Biochemist: Our nanobody covers a surface of bacterial protein-glutamate methylesterase made of largely hydrophobic strands and their neighbouring helices and loops.

The target sequence is: MPEGFTSSFAANLDTFCRLKVTEGTDGAPVLPGHALIAPGGKHTLIKRTNDHYFIEVRDGPLVSRHRPSVDVLFRSGARYAGPNAIGVILTGMGDDGAQGMKEMHDAGAYTFAQDEHTCVVFGMPGEAIKLGGVKQVLPLEQIGPALLQQCRMPVAASSRP

The starting nanobody is: EVQLVESGGGLVQPGGSLRLSCAASGRNGLDFYAAWYRQAPGKGRELVAGIDGGGSTDYADSVKGRFTISRDNAKNTLYLQMNSLRPEDTAVYYCVAGAIDEGGPGGHGIILIRYWGQGTLVTVSS

Modelled complex:
Amino acid sequence: MPEGFTSSFAANLDTFCRLKVTEGTDGAPVLPGHALIAPGGKHTLIKRTNDHYFIEVRDGPLVSRHRPSVDVLFRSGARYAGPNAIGVILTGMGDDGAQGMKEMHDAGAYTFAQDEHTCVVFGMPGEAIKLGGVKQVLPLEQIGPALLQQCRMPVAASSRP
Amino acid sequence: EVQLVESGGGLVQPGGSLRLSCAASGRNGLDFYAAWYRQAPGKGRELVAGIDGGGSTDYADSVKGRFTISRDNAKNTLYLQMNSLRPEDTAVYYCVAGAIDEGGPGGHGIILIRYWGQGTLVTVSS
């Protein structure tokens, strides 16, 4: 997977959302207006203490053949954020993230997958769709605006895990 | 550590005005997407007003023309100016902002988390 596609999505978000993009470190807070990028070679998890979120960066075996694994991230999102989370799975080889996105979906998170037309490899999004974990399938260029629109939607009475 | 802190709520008579403030932790905390939600007694949380990074605003029909959302990036503060208040505006008002975490090599998975403040009570009553 060319790294430029991921950079293009982050850059696309930045064109209409002013995000501060930094590489995550163990214990780093997940701050409003910031985007944390998972460092290579280790897994990144979202954790919550009281009313704030932070990341945990830790060693471990490969998950879904990857480290960092999207499944590890999404599973932690389902556990610690639930309906407050919105998940997105993008072009990639294999099935990493598919099970985790199903878990997010089942925990009340809204979920997006990149469509086949805009994927370089329709693996990870395709597998997530097959498992039934995806609420909406969109072209890459429409996912950013859709995230903002989804932030506007009402949240159920229980909005925090 | 609280990431979003609302203030400015209180008791006000019908027809009156209030200005709510939300201070965000860290610089640029409100630059992605920020919004005010409210929860009236016995009701769910509903969107009141939102503002995105480009400054586009959105309002619930029930508050259009009376409420104004704005953002001061220098102070990292979100505002809700509430004019012509009505008893049905009585609610706990929450500040909400978005944060992102990307996972996997090259960021193939993304989570957006909506952060919520603790809320500030607005009561509109004679």
């Amino acid at each position: 997977m060319p790294e430029g596609f991921t950079s293009s999505f982050a850059a696309n978000l930045d064109t209409f959302c002013r995000l501060k993009v930094t590489e995550g470190t163990d214990g780093a807070p997940v701050l409003p207006g910031h985007a944390l990028i998972a460092p290579g070679g280790k897994h990144t998890l979202i954790k919550r203490t009281n009313d704030h979120y932070f990341i945990e960066v830790r060693d471990g075996p490969l998950v879904s053949r990857h480290r960092p694994s999207v499944d590890v991230l999404f599973r932690s999102g389902a556990r610690y954020a639930g309906p407050n989370a919105i998940g997105v799975i993008l072009t990639g080889m294999g099935d990493d993230g598919a099970q985790g996105m199903k878990e997010m979906h089942d925990a009340g998170a809204y979920t997006f997958a990149q469509d086949e037309h805009t994927c370089v490899v329709f693996g990870m999004p395709g597998e997530a769709i097959k498992l039934g974990g995806v609420k909406q399938v969109l072209p890459l260029e429409q996912i950013g605006p859709a995230l903002l629109q989804q932030c506007r939607m009402p949240v159920a009475a229980s909005s925090r895990p | 550590e609280v990431q979003l802190v609302e203030s400015g709520g209180g008791l006000v008579q019908p027809g009156g005005s209030l200005r709510l403030s939300c201070a965000a932790s860290g610089r640029n905390g409100l630059d992605f997407y920020a919004a005010w939600y409210r929860q009236a007694p016995g009701k769910g949380r509903e969107l009141v007003a939102g503002i995105d990074g480009g400054g586009s605003t959105d309002y619930a029909d029930s508050v259009k023309g009376r409420f104004t959302i704005s953002r001061d990036n220098a102070k990292n503060t979100l505002y809700l100016q509430m004019n012509s208040l009505r008893p049905e505006d009585t609610a706990v008002y929450y500040c909400v902002a978005g944060a992102i975490d990307e996972g996997g090599p090259g960021g193939h998975g993304i989570i957006l988390i909506r952060y919520w403040g603790q809320g500030t009570l607005v009561t509109v009553s004679s």

Structural biologist: Its long CDR3 pairs with those strands through backbone hydrogen bonds, flanked by CDR1, CDR2 and framework contacts. All structures and binding effects here are computed, not measured. Numbering is sequential along each chain.

Biochemist: What does mutating the nanobody's arginine 27 to leucine do in CDR1?

Structural biologist: It is predicted to diminish binding. Arg27 makes a backbone hydrogen bond to target His34. The leucine variant cannot be placed reliably, so the cause is unclear.

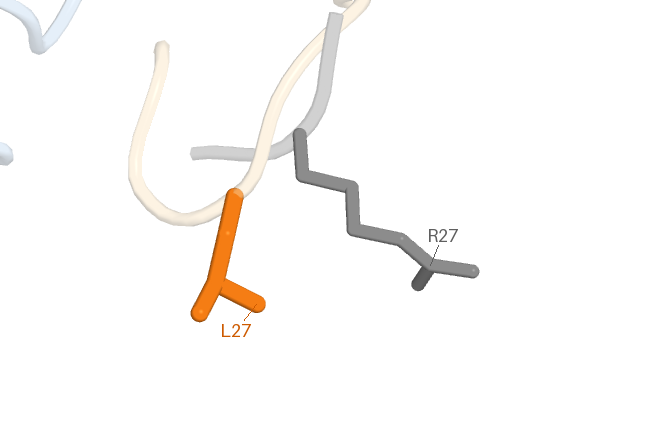
Arginine 27 to leucine, with the old side chain gray and the new orange; target residues, blue in other close-ups, are too distant to appear. These views use one predicted model apiece and draw its polar contacts as dashes; only those that persist from model to model count as bonds in the text.

Biochemist: And aspartate 31 to glutamate with tyrosine 33 to asparagine, both in CDR1?

Structural biologist: Predicted binding is about the same. Glu31 still touches target Arg18 but loses the backbone hydrogen bond. Tyr33 lies against target Leu148, Cys151 and Arg152, whereas Asn33 touches Leu148 and hydrogen-bonds to its backbone and to Arg152. Gains and losses may cancel, and the starting design stays.

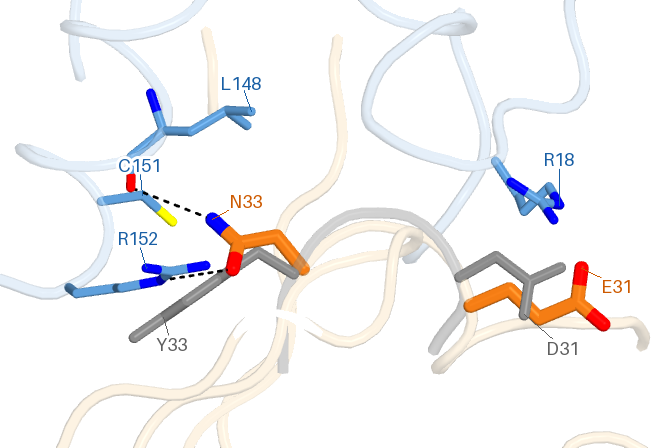
Aspartate 31 to glutamate and tyrosine 33 to asparagine, beside target Arg18, Leu148, Cys151 and Arg152.

Biochemist: In CDR3, how does isoleucine 100 to glutamine fare?

Structural biologist: Binding is predicted to diminish. Ile100 rests against target Leu19 and Ala35 while its backbone pairs with His34 and Leu36. A polar amide probably suits that greasy spot poorly, though there is no dependable structure of this variant.

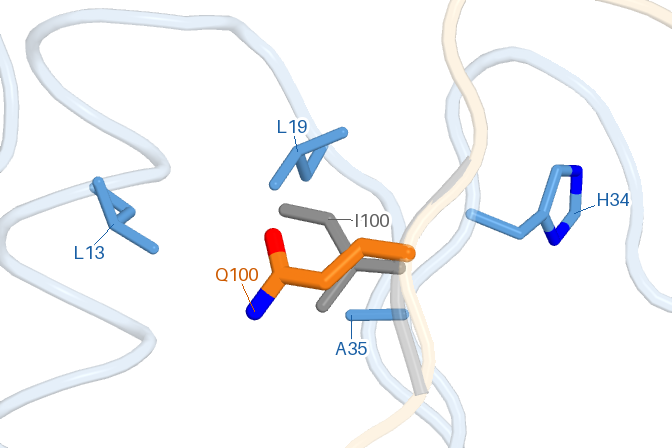
Isoleucine 100 to glutamine, near target Leu13, Leu19, His34 and Ala35.

Biochemist: What about tyrosine 115 to leucine, at the end of CDR3?

Structural biologist: That is predicted to boost binding greatly, giving the best design so far. Tyr115 contacts target Val30, Pro32 and Tyr53, hydrogen-bonding to the backbones of Val30 and Tyr53. Leucine gives up those bonds but keeps the packing and adds target Leu31, while nanobody Gln3 and Leu4 gain contacts with the same loop. A compact aliphatic group seems to fit this nonpolar patch better.

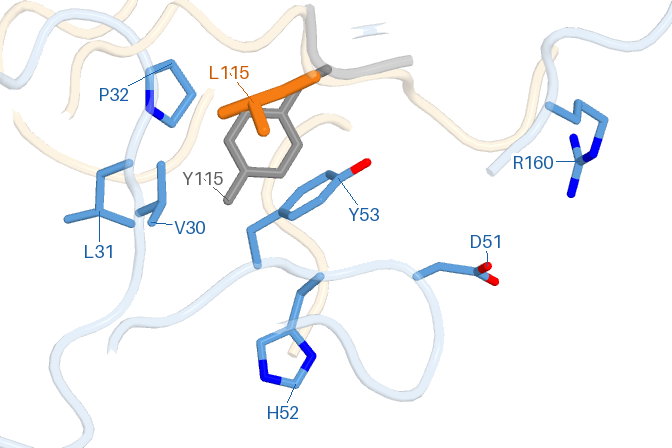
Tyrosine 115 to leucine, with target Val30, Leu31, Pro32 and Tyr53.

Biochemist: With Leu115 kept, what comes of isoleucine 111 to phenylalanine in CDR3?

Structural biologist: The mutation is predicted to diminish binding. Ile111 sits among target Ile46, Leu73, Phe74 and Met104. The ring also reaches Gly77 and Ala85, but nanobody Asp101 and Ile113 lose contact with target Ile46, suggesting that the bulk displaces its neighbours.

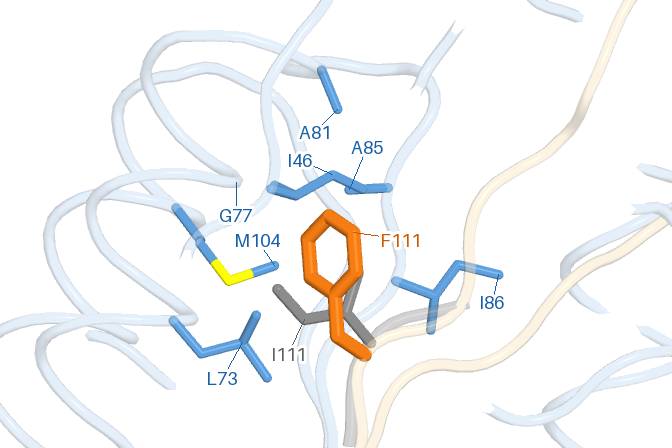
Isoleucine 111 to phenylalanine, among target Ile46, Leu73, Gly77, Ala85 and Met104.

Biochemist: Suppose we pair glycine 29 to leucine in CDR1 with glycine 107 to tyrosine in CDR3?

Structural biologist: Together they are predicted to diminish binding. Leu29 trades a backbone hydrogen bond with target Gly33 for contact with Pro32. Gly107 only grazes target Gly4 and Leu90, while Tyr107 meets Pro2 and Phe5. Lost glycine flexibility may outweigh the added packing, but neither mutation can be singled out.

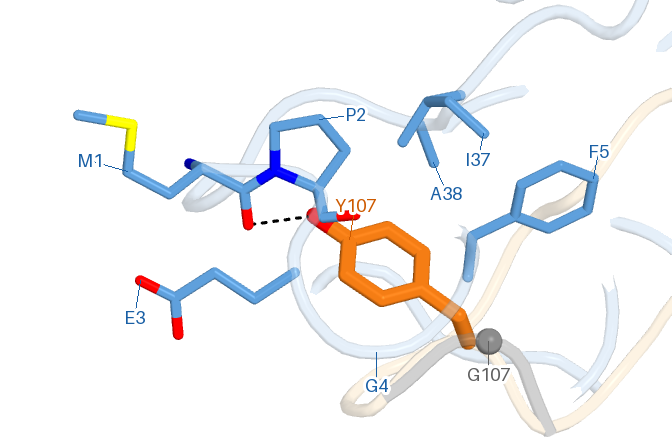
Glycine 107 to tyrosine, near target Pro2, Gly4 and Phe5.

Biochemist: How about isoleucine 100 to leucine with leucine 115 to tyrosine?

Structural biologist: This variant is predicted to diminish binding sharply. Leu100 preserves the backbone pairing and the contact with target Ala35. Tyr115 holds target Pro32 and Tyr53 but loses Val30 and Leu31. The earlier single mutation at 115 makes tyrosine the likely cause, although Leu100 could contribute.

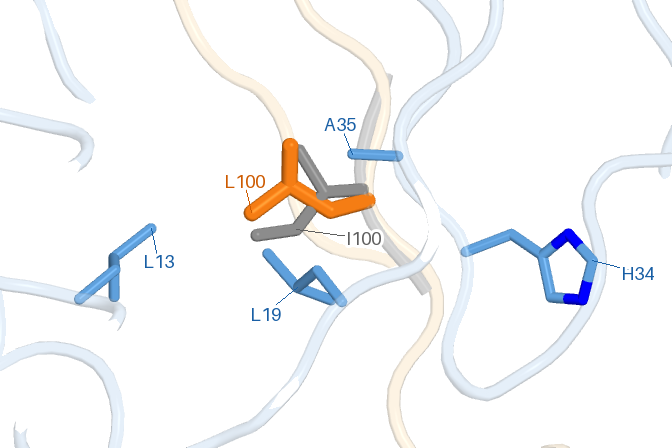
Isoleucine 100 to leucine, beside target Leu13, Leu19, His34 and Ala35.

Biochemist: What happens with isoleucine 111 to tyrosine?

Structural biologist: Predicted binding diminishes greatly. No trustworthy placement emerges, so the new contacts are unknown. I infer that isoleucine's hydrophobic pocket takes a ring poorly, as with phenylalanine, and that burying a hydroxyl costs more still.

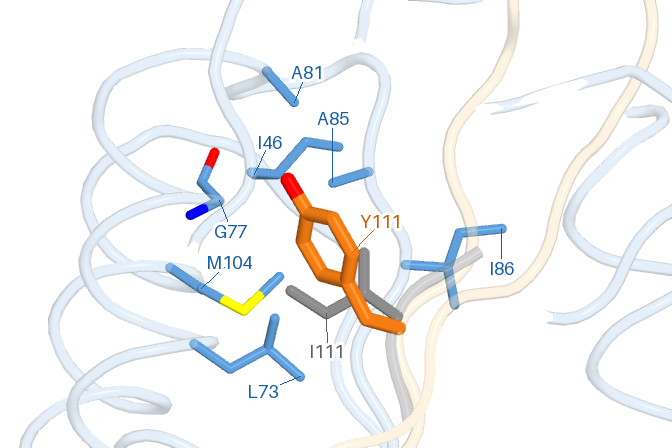
Isoleucine 111 to tyrosine, with target Ile46, Leu73, Ala85 and Met104.

Biochemist: And glutamate 102 to valine, also in CDR3?

Structural biologist: It is predicted to boost binding, and joins Leu115 in the best design so far. Both residues pair with the backbone of target Leu36 and Ala38 and lean on Ile37, so those contacts don't explain the gain. Plausibly, valine favors the strand conformation and avoids a charge beside nonpolar residues.

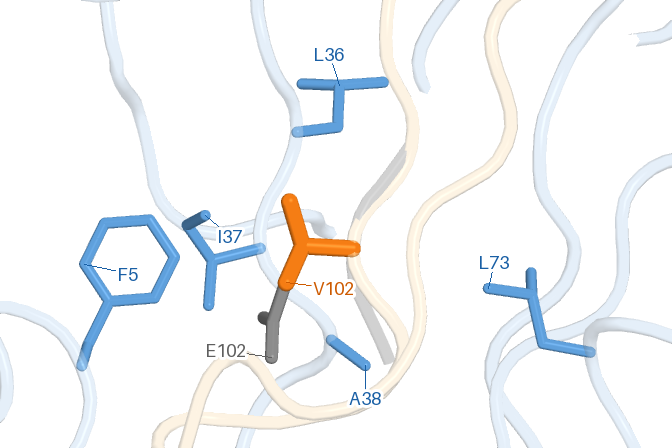
Glutamate 102 to valine, alongside target Phe5, Leu36, Ile37 and Ala38.

Biochemist: What of asparagine 28 to alanine in CDR1, plus histidine 108 to serine in CDR3?

Structural biologist: The pair is predicted to boost binding, and both carry forward. Ala28 settles against target Pro32, which asparagine only brushed. Ser108 loses histidine's hydrogen bond to target Thr91, keeps the backbone pairing with Leu90 and the contact with Met124, and now packs against Leu90 too. Smaller side chains may let the loops seat more closely, but their contributions cannot be separated.

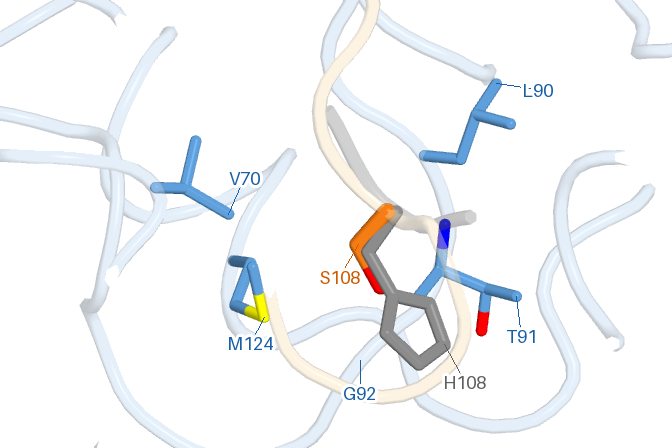
Histidine 108 to serine, near target Leu90, Thr91 and Met124.

Biochemist: On that background, what does isoleucine 113 to serine do in CDR3?

Structural biologist: Serine is predicted to diminish binding. Ile113 fits against target Ile46 and Tyr53, whereas serine scarcely reaches Ile46 and Asn84, probably leaving hydrophobic surface uncovered.

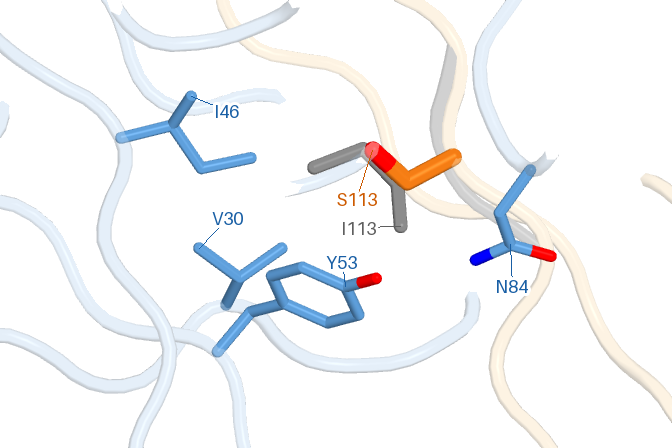
Isoleucine 113 to serine, with target Val30, Ile46, Tyr53 and Asn84.

Biochemist: And aspartate 101 to leucine, in the same loop?

Structural biologist: That is predicted to diminish binding severely. Asp101 touches target Ile46. With leucine the binding arrangement shifts: Leu101 contacts target Ile46, Leu73, Phe74 and Met104 and pairs with the backbone of Ile86 and Val88. That pocket previously held nanobody Ile111, so a competing hydrophobic residue may pull CDR3 out of register.

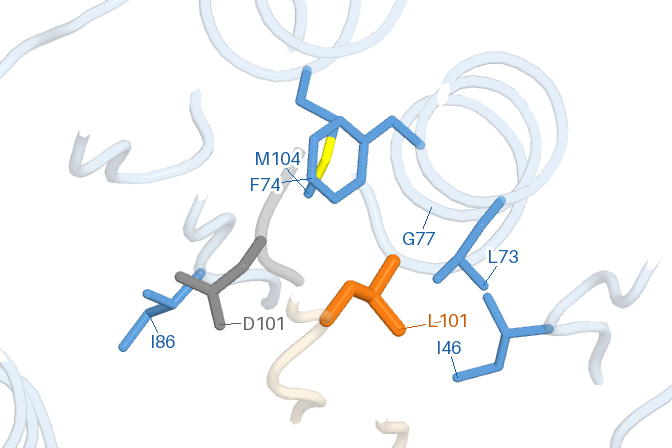
Aspartate 101 to leucine, with the old binder overlaid on the new pose, among target Ile46, Leu73, Phe74 and Met104.

Biochemist: How does tyrosine 33 to asparagine fare alongside glycine 106 to serine in CDR3?

Structural biologist: Binding is predicted to diminish greatly. Asn33 hydrogen-bonds to target Leu148 but loses Cys151, and Ser106 loses glycine's backbone hydrogen bond with target Gly4. Nanobody Asp58 also stops packing against target Arg152. Asn33 appeared earlier in a neutral pair, which casts suspicion on Ser106, but the partner and background differed.

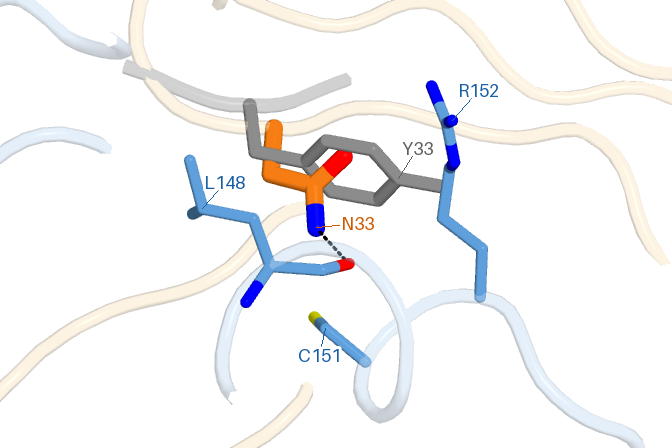
Tyrosine 33 to asparagine, beside target Leu148, Cys151 and Arg152.

Biochemist: What about glycine 29 to serine?

Structural biologist: Predicted binding is essentially unchanged, so glycine stays. Either residue makes a backbone hydrogen bond with target Pro32, although nanobody Asp31 loses contact with target Arg18. A small side chain seems tolerated here.

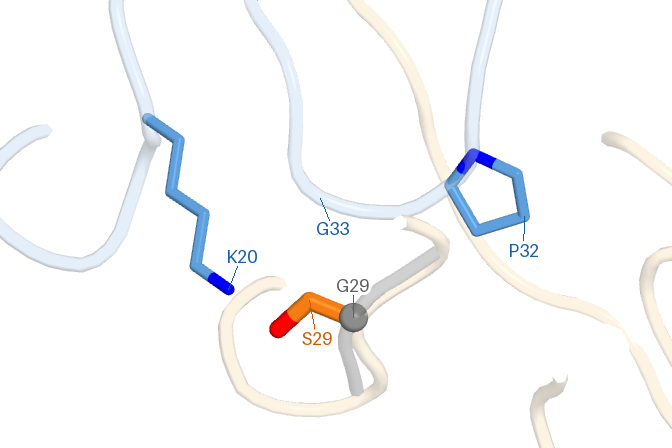
Glycine 29 to serine, near target Lys20, Pro32 and Gly33.

Biochemist: And glycine 109 to tryptophan with arginine 114 to leucine, both in CDR3?

Structural biologist: They are predicted to diminish binding steeply. Trp109 presses on target Val70 and Leu73, which glycine only skimmed. Leu114 keeps the bonds to target Asn84 and touches Cys151, but loses arginine's hydrogen bond to Pro83. Nanobody Pro105 and Ser108 both leave target Met124. Crowding, the lost bond or both could be responsible.

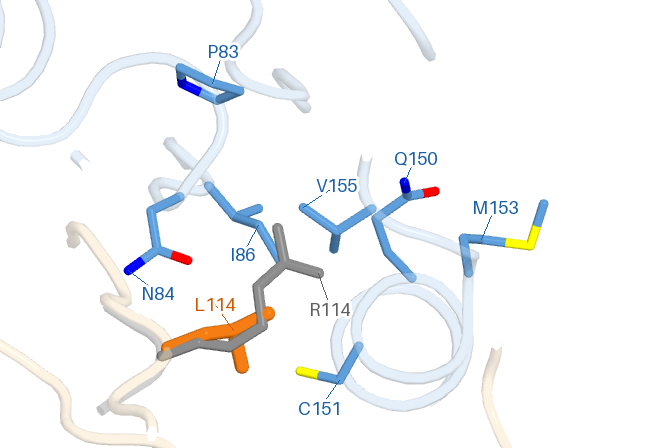
Arginine 114 to leucine, with target Pro83, Asn84 and Cys151.

Biochemist: Which variant ranks highest overall?

Structural biologist: The one combining asparagine 28 to alanine, glutamate 102 to valine, histidine 108 to serine and tyrosine 115 to leucine. Its interface is modelled with confidence, and its predicted binding is far better than the starting design's.

Its sequence is: EVQLVESGGGLVQPGGSLRLSCAASGRAGLDFYAAWYRQAPGKGRELVAGIDGGGSTDYADSVKGRFTISRDNAKNTLYLQMNSLRPEDTAVYYCVAGAIDVGGPGGSGIILIRLWGQGTLVTVSS

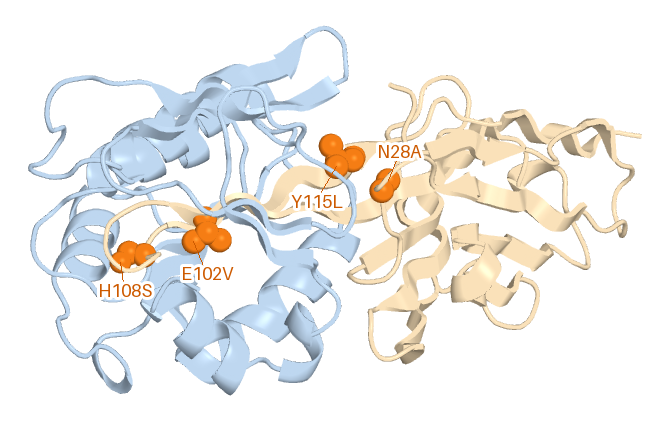
The whole final complex, with the target pale blue, the binder pale orange and side chains that differ from the start as orange spheres.

Biochemist: So what does this target want from a binder?

Structural biologist: The predictions favor a CDR3 whose backbone pairs with the target's strands, through nanobody positions 100, 102, 110 and 112, and whose side chains are aliphatic and moderate in size. Ile100 and Val102 line one strand, Ile111 fills the pocket by target Leu73 and Phe74, and Ile113 and Leu115 cover the patch around target Tyr53. Small residues at 28 and 108 are favored as a pair. Around this core, nanobody Phe32 and Tyr33 meet target Leu148, and nanobody Asp58 forms a salt bridge with target Arg152.

They argue against aromatic rings at 111, tyrosine at 115, polar replacements at 100 or 113, and leucine at 101. Gly106, Gly107, Gly109 and Arg114 are safest kept, though that evidence comes only from paired mutations. Added hydrophobicity appears to help where it fits the existing backbone pairing without displacing its neighbours.